# Designing a nanobody against the KH domain of ribosomal protein uS3

The starting design is a 121-residue nanobody (VHH) that lays its CDR3 along a strand of the target, the KH type-2 domain of small ribosomal subunit protein uS3 from Shewanella sp.

Target sequence: VRKYLADKLQAASVSKIVIERPAKSIRVTIHTARPGVVIGKKGEDVEVLRAAVSKLAGTPAQINIAEIR

Starting design: QVQLQESGGGLVQAGGSLRLSCAASGRVPSIDRMGWYRQAPGKERELVATIKSDGSTDYADSVRGRFTIARDNAKNTVYLQMNSLNPEDTAVYYCNAWIYDPRRRIYSLYWGQGTQVTVSS

Here is the predicted structure of the unmutated complex.
């Protein structure tokens, strides 16, 4: 999961990726100085990531984006 | 803590119209954007329409000119007006929202449970 996200987010000013596995799910927090770039104009890029992460982990997935300075 | 509930789905004849609603409830500090996605059986979920907090909208090419997304900020509700429906529009329609918590500086993506839209010929 981490390698997939790192590959897909190379251009998005991501400082770190935190992955948590609470029971029955996976939660990913993407830390970025530019949340608008990660979310995209239509929000479509993150949904692609969420779906791929959910498939890789075999559980429902949640993606949060944390704004940094 | 935020819940999204879709409504307005159902069965409609081709050429007909439906209006979907999605209400955000719970503790909703700020909505950055809301959108509609759909998933037909055996296919991946696809974007249908988005609306940002500044009112700007975007649509998938397959629905442009037939569907309209609109937002009622006072009710934290987004609508999808679907006109000129055809059988290829048959899918489960999902609402989502990016919610911003300024205290935590976190954007979180929430999804609704989905509402079935079936277009018969």
């Amino acid at each position: 999961v981490r390698k997939y996200l790192a590959d897909k987010l190379q251009a998005a000013s991501v400082s770190k990726i935190v992955i948590e596995r609470p029971a029955k799910s996976i939660r990913v927090t993407i830390h970025t100085a530019r949340p608008g770039v990660v979310i995209g104009k239509k929000g479509e890029d993150v949904e692609v990531l969420r779906a791929a992460v959910s498939k890789l982990a075999g559980t429902p997935a949640q993606i949060n984006i944390a704004e940094i300075r | 803590q935020v819940q999204l509930q879709e409504s307005g789905g159902g069965l409609v004849q081709a050429g007909g119209s439906l209006r979907l609603s999605c209400a955000a409830s719970g503790r909703v500090p700020s909505i950055d954007r809301m959108g509609w996605y759909r998933q037909a059986p055996g296919k991946e979920r696809e974007l249908v329409a988005t609306i940002k907090s500044d009112g700007s909208t975007d649509y998938a090419d397959s629905v442009r000119g037939r569907f309209t997304i609109a937002r009622d900020n006072a009710k934290n509700t987004v609508y999808l007006q679907m006109n000129s429906l055809n059988p290829e529009d048959t899918a489960v329609y999902y609402c989502n929202a990016w919610i911003y918590d300024p205290r935590r500086r976190i954007y979180s993506l929430y999804w609704g449970q989905g509402t079935q839209v079936t277009v018969s010929s």

Residues are numbered sequentially along each chain, not by an antibody scheme. Every structure and every verdict on binding here comes from prediction, not measurement.

In CDR3, R105 and Y107 pair backbone to backbone with target E67 and I65, while W98 and Y107 cover a nonpolar patch formed by target P35, I39, V46 and I65. Framework residues Y37, R45 and W111 gather around target E47, and D58 in CDR2 forms a salt bridge with target K42.

Each variant is made from the working design, the best so far, and compared with it. All substitutions are in the binder.

## 1. W98Q+S108T

In CDR3, W98 rests on target I39, V46 and I65, and S108 hydrogen-bonds to target N64. The variant outperforms the starting design in silico and becomes the working design.

Q98 retains only the I39 contact, and T108 keeps the bond to N64. Binder L109 now reaches target V46, and binder R33 moves from target I39 to G43. Removing the bulky indole may let these neighbours settle, but neither substitution can be credited alone.

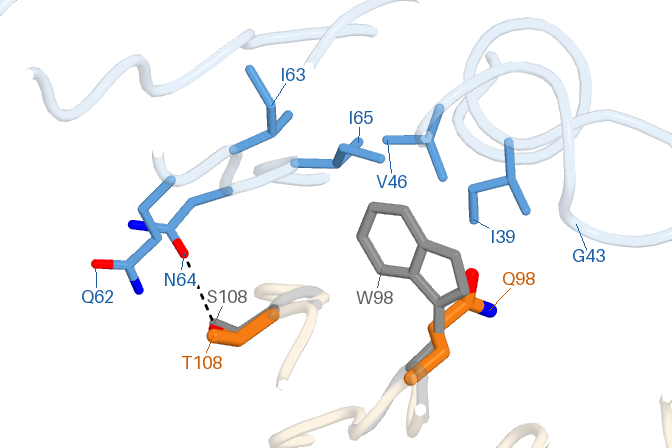
W98Q+S108T, with old side chains in gray, new ones in orange and target residues, including I39, V46, N64 and I65, in blue. Throughout, dashed lines are the polar contacts of just the one model drawn; the description keeps to bonds found in a majority of the models.

## 2. Y107R

Y107 in CDR3 lies against target P35, I39 and I65 and pairs with the I65 backbone. Arginine here is predicted to be damaging, so tyrosine stays.

R107 keeps the backbone bond and adds a salt bridge to target E67, but gives up the nonpolar packing. Binder Y100 also loses its bond to E67, and binder Q98 leaves I39. The charge pair apparently cannot compensate for uncovering the patch.

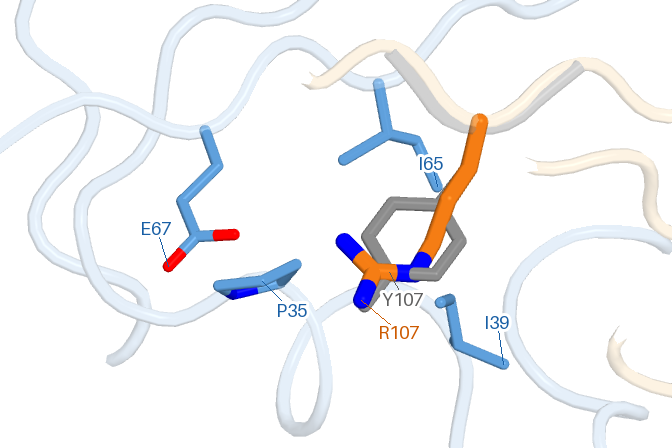
Y107R beside target P35, I39, I65 and E67.

## 3. P29S

P29 in CDR1 has no lasting contact with the target. The substitution is predicted to be tolerated but brings no gain and is not kept. Serine also stays clear of the target, and the loop seems not to need proline's rigidity.

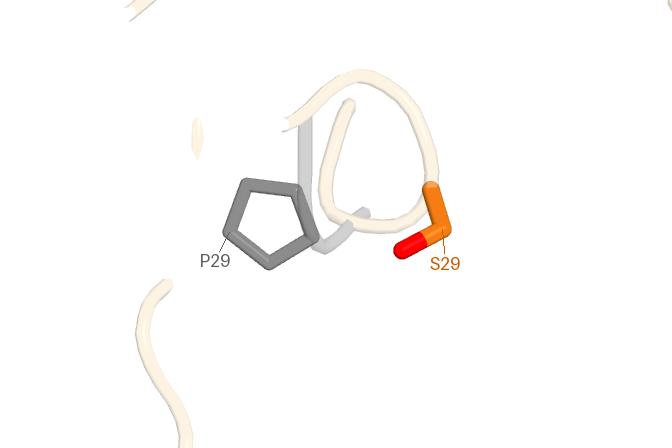
P29S, with the old binder laid onto the new pose and no target residue near enough to draw.

## 4. Q98E+T108V

Binder Q98 touches target I39, and T108 hydrogen-bonds to target N64. This pair underperforms in silico and is dropped.

E98 still touches I39, whereas V108 only grazes target Q62 and N64. Valine has threonine's shape without its hydroxyl, so the cost could lie in the lost bond, in placing a carboxylate beside nonpolar I39, or in both.

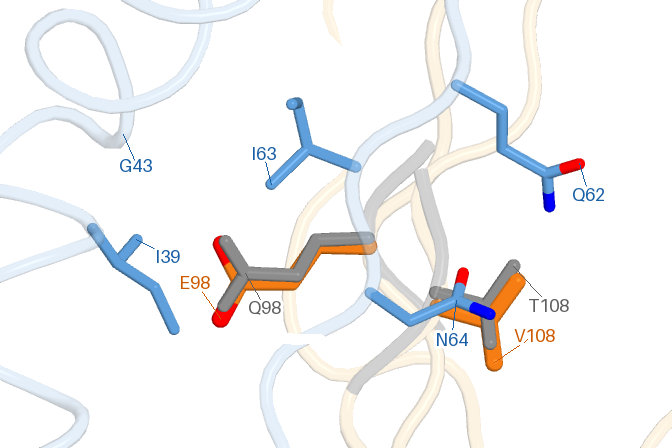
Q98E+T108V with target I39, G43, Q62 and N64.

## 5. Y100V

Y100 in CDR3 forms a hydrogen bond with target E67. With valine in its place, the variant underperforms in silico and is set aside.

V100 makes no stable target contact, and binder I106 slips off target N64. Valine probably lacks both the reach and the donor group needed to engage the glutamate.

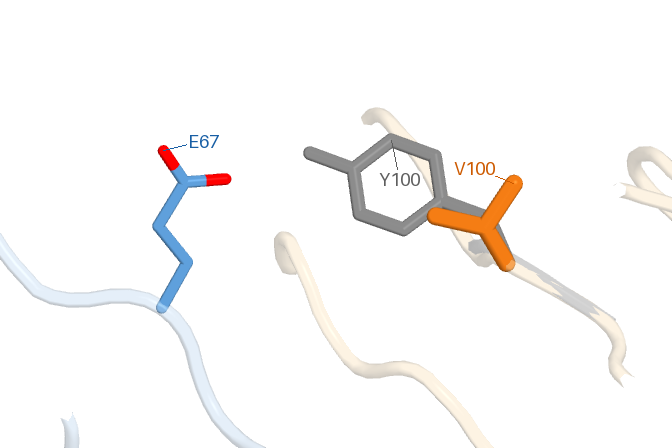
Y100V next to target E67.

## 6. I106L+Y107R

In CDR3, I106 sits against target N64 and A66, and Y107 covers target P35, I39 and I65. The combination is predicted to be damaging and is not adopted.

L106 holds only A66. R107 touches P35, keeps the backbone bond and forms a salt bridge with target E67, while binder Y100 again loses its bond to that residue. Since Y107R is unfavorable alone, it may account for the result, leaving the effect of leucine unclear.

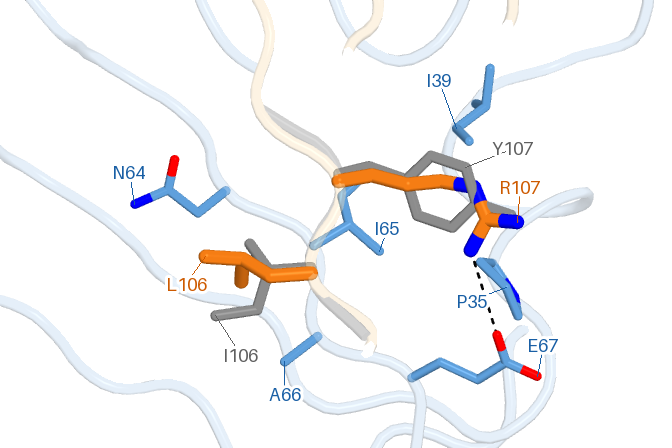
I106L+Y107R among target P35, I39, N64, I65, A66 and E67.

## 7. R33Y+I106L

R33 in CDR1 hydrogen-bonds to the backbone of target K41 and K42 and leans on K42 and G43. Binder I106 contacts target N64 and A66. The variant underperforms severely in silico and is discarded.

No reliable pose emerges, so new contacts cannot be assigned. Tyrosine cannot reproduce the several hydrogen-bond donors of arginine, which makes R33Y the likelier cause, although I106L may contribute.

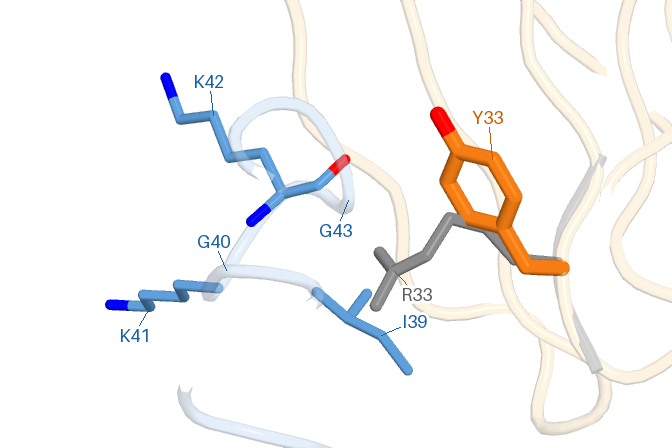
R33Y, with the variant laid onto the earlier design's pose, beside target I39 through G43.

## 8. R33S+Q98A

Binder R33 holds the target loop from K41 to G43, and Q98 meets target I39 nearby. Shortening both is predicted to be highly damaging, and neither change is kept.

The binder can no longer be placed with confidence. Serine and alanine are plausibly too short to reach these partners, though their effects cannot be separated.

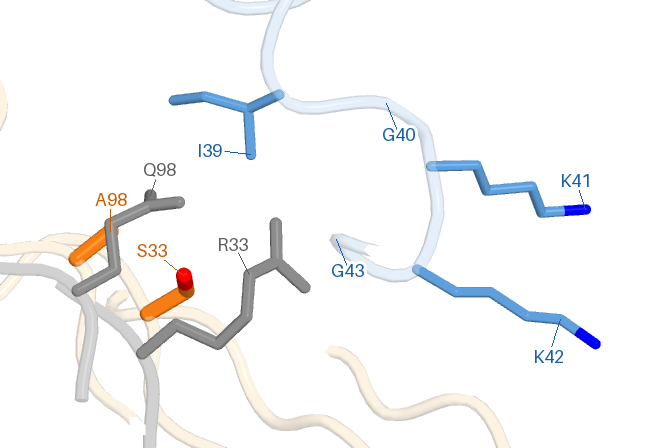
R33S+Q98A with target I39, G40, K41, K42 and G43.

## 9. T50K

T50 in CDR2 only brushes target K42. The lysine variant underperforms in silico, so threonine remains.

K50 lies against K42 and bonds to its backbone, but binder Y37 loses a hydrogen bond to the backbone of target G43. Binder R64 is no longer close to the like charge of K42. The long, positive side chain may disturb how this lysine-bearing loop is seated, outweighing the contacts it adds.

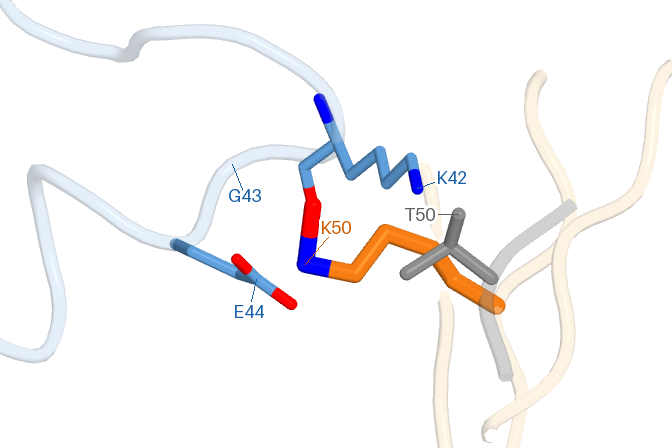
T50K near target K42, G43 and E44.

## 10. Y107W+L109V

Binder Y107 covers target P35, I39 and I65, and L109, also in CDR3, touches target V46. Together the substitutions are predicted to be tolerated, and the working design stays as it is.

W107 preserves the packing and backbone bond of tyrosine and also reaches target E67, while V109 still meets V46. Binder Q98 trades I39 for a bond to the target G43 backbone, and binder I106 leaves target N64. Another aromatic ring appears able to do the job at 107.

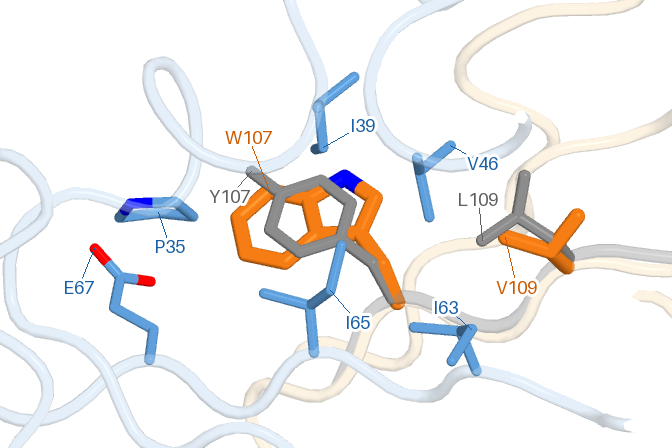
Y107W+L109V against target P35, I39, V46, I65 and E67.

## 11. Y107K

The ring of binder Y107 spans target P35 and I39 in a helix and I65 in the strand. Lysine is predicted to be damaging and is not carried forward.

K107 keeps the backbone bond but packs only against I39, and binder Y100 loses target E67. Binder Q98 shifts from I39 to the target G43 backbone, and T108 gains target Q62. A narrow, flexible chain probably covers the patch less well than a ring.

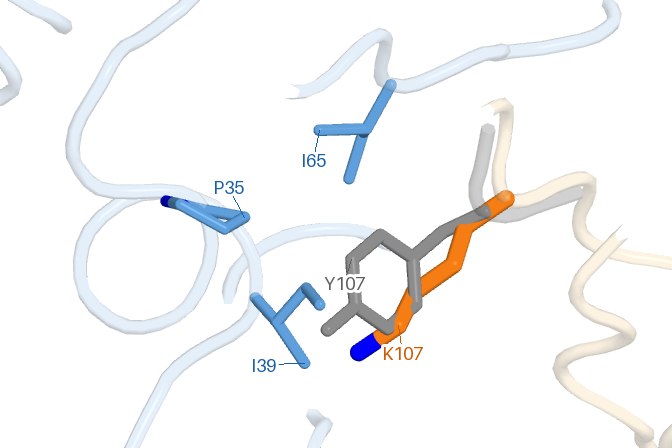
Y107K with target P35, I39 and I65.

## 12. R105N+Y107Q

In CDR3, R105 pairs with the backbone of target E67 and lies along target R69, while Y107 covers the nonpolar patch and pairs with target I65. In silico, the variant underperforms by a wide margin and is dropped.

The prediction yields no dependable pose. Changing both strand-pairing residues may unseat CDR3, but the share of each is unknown.

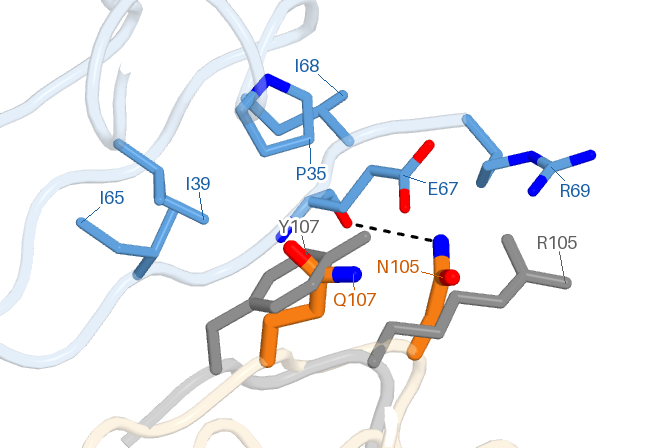
R105N+Y107Q alongside target P35, I39, I65, E67 and R69.

## 13. D54G+D101N

Neither D54 in CDR2 nor D101 in CDR3 consistently touches the target. Replacing them is predicted to be neutral, and the working design is unchanged. G54 and N101 make no steady contact either, suggesting that these two charges matter little to the interface.

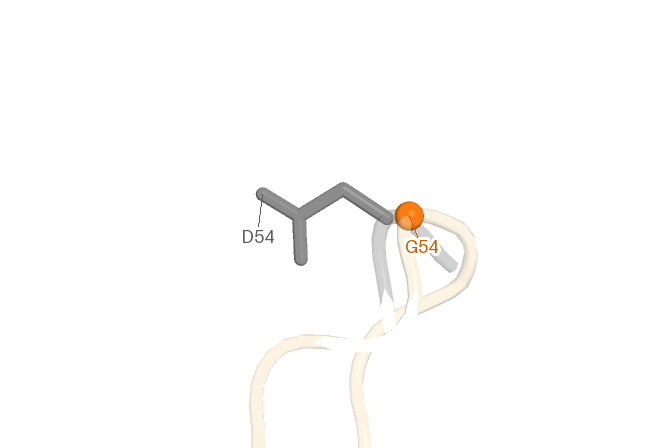
D54G, with no target residue close enough to be shown.

## 14. R33T+L109H

Binder R33 bonds to the backbone of target K41 and K42, and L109 contacts target V46. The pair is predicted to be severely damaging and is discarded.

There is no trustworthy pose to inspect. Every variant lacking R33 has fared this way, which points to the arginine, although each carries a second substitution. Here, polar histidine may also suit V46 poorly.

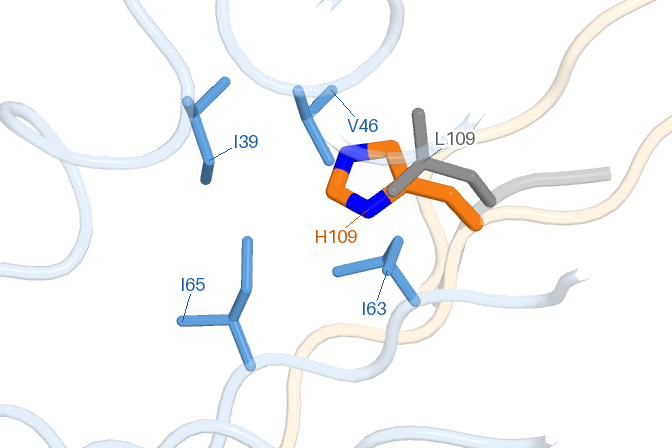
L109H facing target I39, V46, I63 and I65.

## 15. R105D

Binder R105 pairs with the target E67 backbone and rests against target R69 despite their like charges. The charge reversal underperforms in silico, so arginine is retained.

D105 keeps the backbone bond and forms a salt bridge with R69, but brings its negative charge close to E67. Binder Y100 switches its hydrogen bond from E67 to R69. Relieving one repulsion seems to create a costlier disturbance at the glutamate.

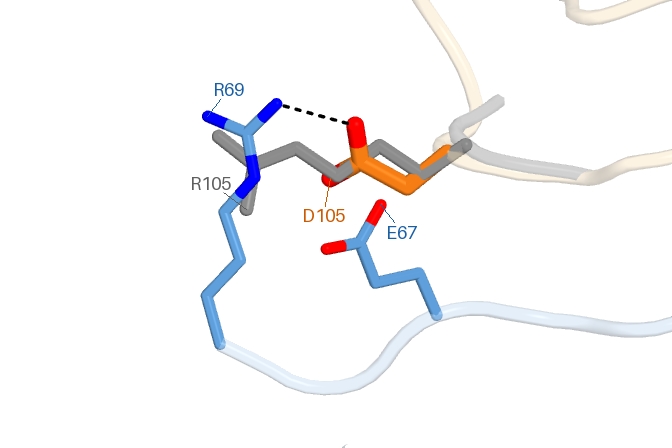
R105D with target E67 and R69.

## 16. D58E+Y59W

In CDR2, D58 rests against target K42, which Y59 only skims. The variant performs on a par with the working design in silico and is not taken up.

E58 keeps the contact, and the backbone of W59 hydrogen-bonds to K42. The acidic charge is conserved and the new bond needs no particular side chain, which may explain why so little changes.

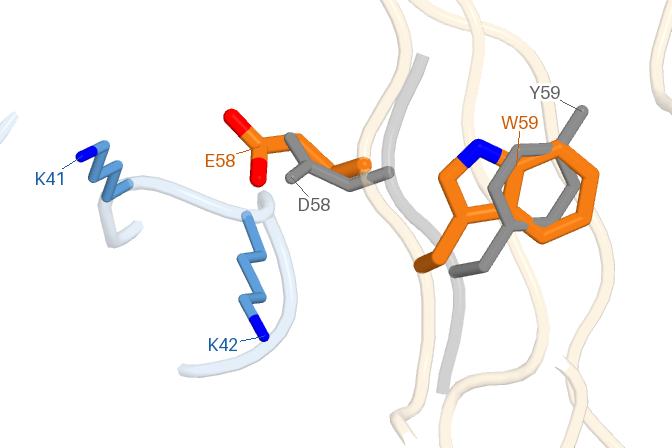
D58E+Y59W beside target K41 and K42.

## 17. Y107I+T108I

Binder Y107 lies over target P35, I39 and I65, and T108 bonds to target N64. Two isoleucines here are predicted to be damaging, and neither is kept.

I107 retains only the backbone bond to I65, and I108 hardly reaches target Q62 and N64. Binder L47 gains target E44, and Q98 moves from target I39 to the G43 backbone. Hydrophobicity alone seems insufficient at 107, though the change at 108 may share the blame.

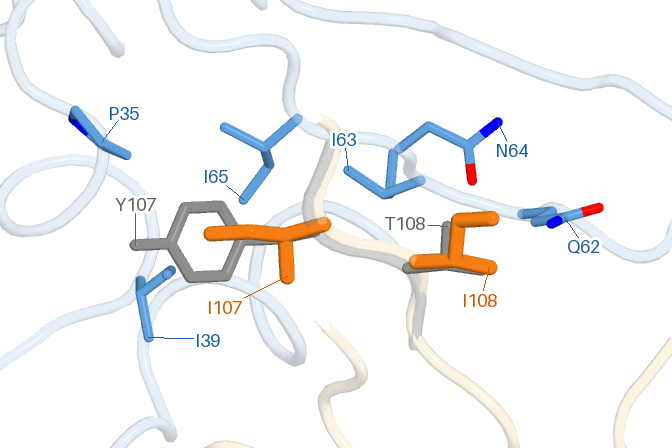
Y107I+T108I among target P35, I39, Q62, N64 and I65.

## 18. L109F

L109 in CDR3 touches target V46. Phenylalanine is predicted to be advantageous, and this variant becomes the working design.

F109 packs against target I39, V46 and I65, the same residues that binder W98 covers in the starting design. In the framework, R45 gains packing with target E47, and L47 with target E44. Binder I106 and T108 both lose their contacts with target N64. Fuller coverage of the nonpolar patch by the larger, flat ring probably outweighs that loss.

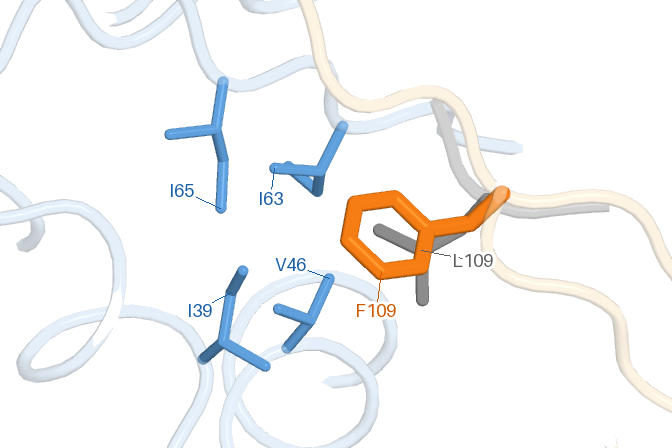
L109F against target I39, V46, I63 and I65.

## 19. Y59D

In the working design, Y59 in CDR2 now hydrogen-bonds through its backbone to target K42. Aspartate is predicted to be tolerated, without a gain, so tyrosine stays.

D59 makes only glancing contact with K42 and forms no salt bridge. Neither the ring nor the backbone bond appears to contribute much.

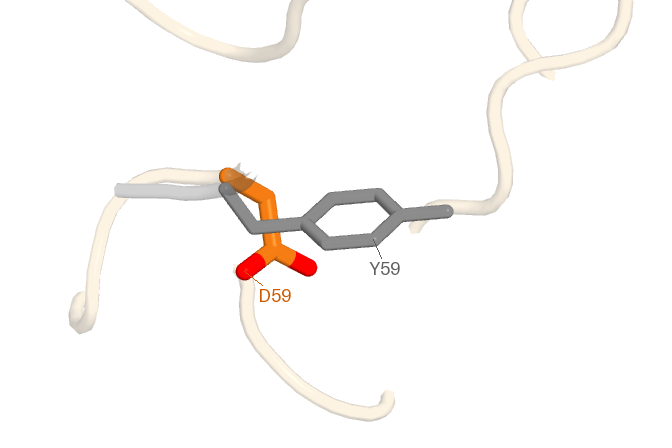
Y59D, with no target residue within drawing range.

## The final design

The best design overall is W98Q+S108T+L109F. It outperforms the starting design by a large margin in silico, and its predicted interface is moderately confident.

Final sequence: QVQLQESGGGLVQAGGSLRLSCAASGRVPSIDRMGWYRQAPGKERELVATIKSDGSTDYADSVRGRFTIARDNAKNTVYLQMNSLNPEDTAVYYCNAQIYDPRRRIYTFYWGQGTQVTVSS

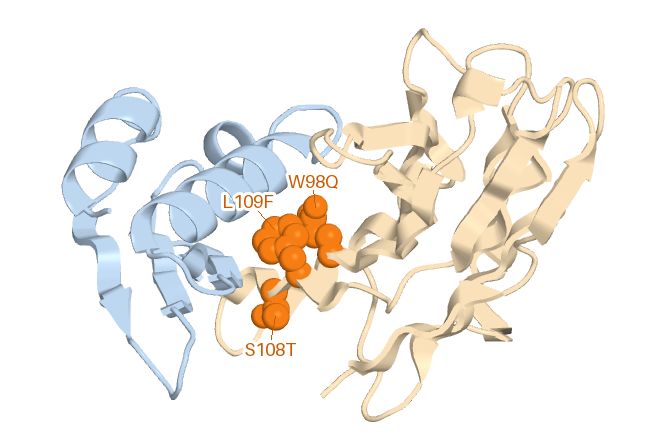
The whole final complex, with the target in pale blue, the binder in pale orange and the side chains of W98Q+S108T+L109F as orange spheres.

## What this target wants from a binder

The predictions favor a CDR3 that pairs with the target strand at I65 and E67 while covering target P35, I39, V46 and I65 with aromatic rings. That means phenylalanine at binder position 109 and tyrosine at 107, where tryptophan is also tolerated alongside L109V. Glutamine at 98 and threonine at 108 are favored as a pair, although the bond from 108 to target N64 appears dispensable once F109 is present.

Around this core, the predictions favor hydrogen-bond donors with reach: binder Y100 for target E67 and, on the evidence of paired substitutions, binder R33 for the target loop at K42. Arginine is preferred to aspartate at binder position 105, even beside target R69. Framework Y37, R45, L47 and W111 contact the target helix at E44 and E47, but their alternatives are untested. The substitutions tried at binder positions 29, 54, 58, 59 and 101 make little difference.

The predictions argue against a non-aromatic residue at binder position 107, replacing R33, shortening Y100 and putting lysine at 50. New salt bridges to target E67 or R69 bring no predicted benefit in these variants, where they come at the expense of existing packing or hydrogen bonds.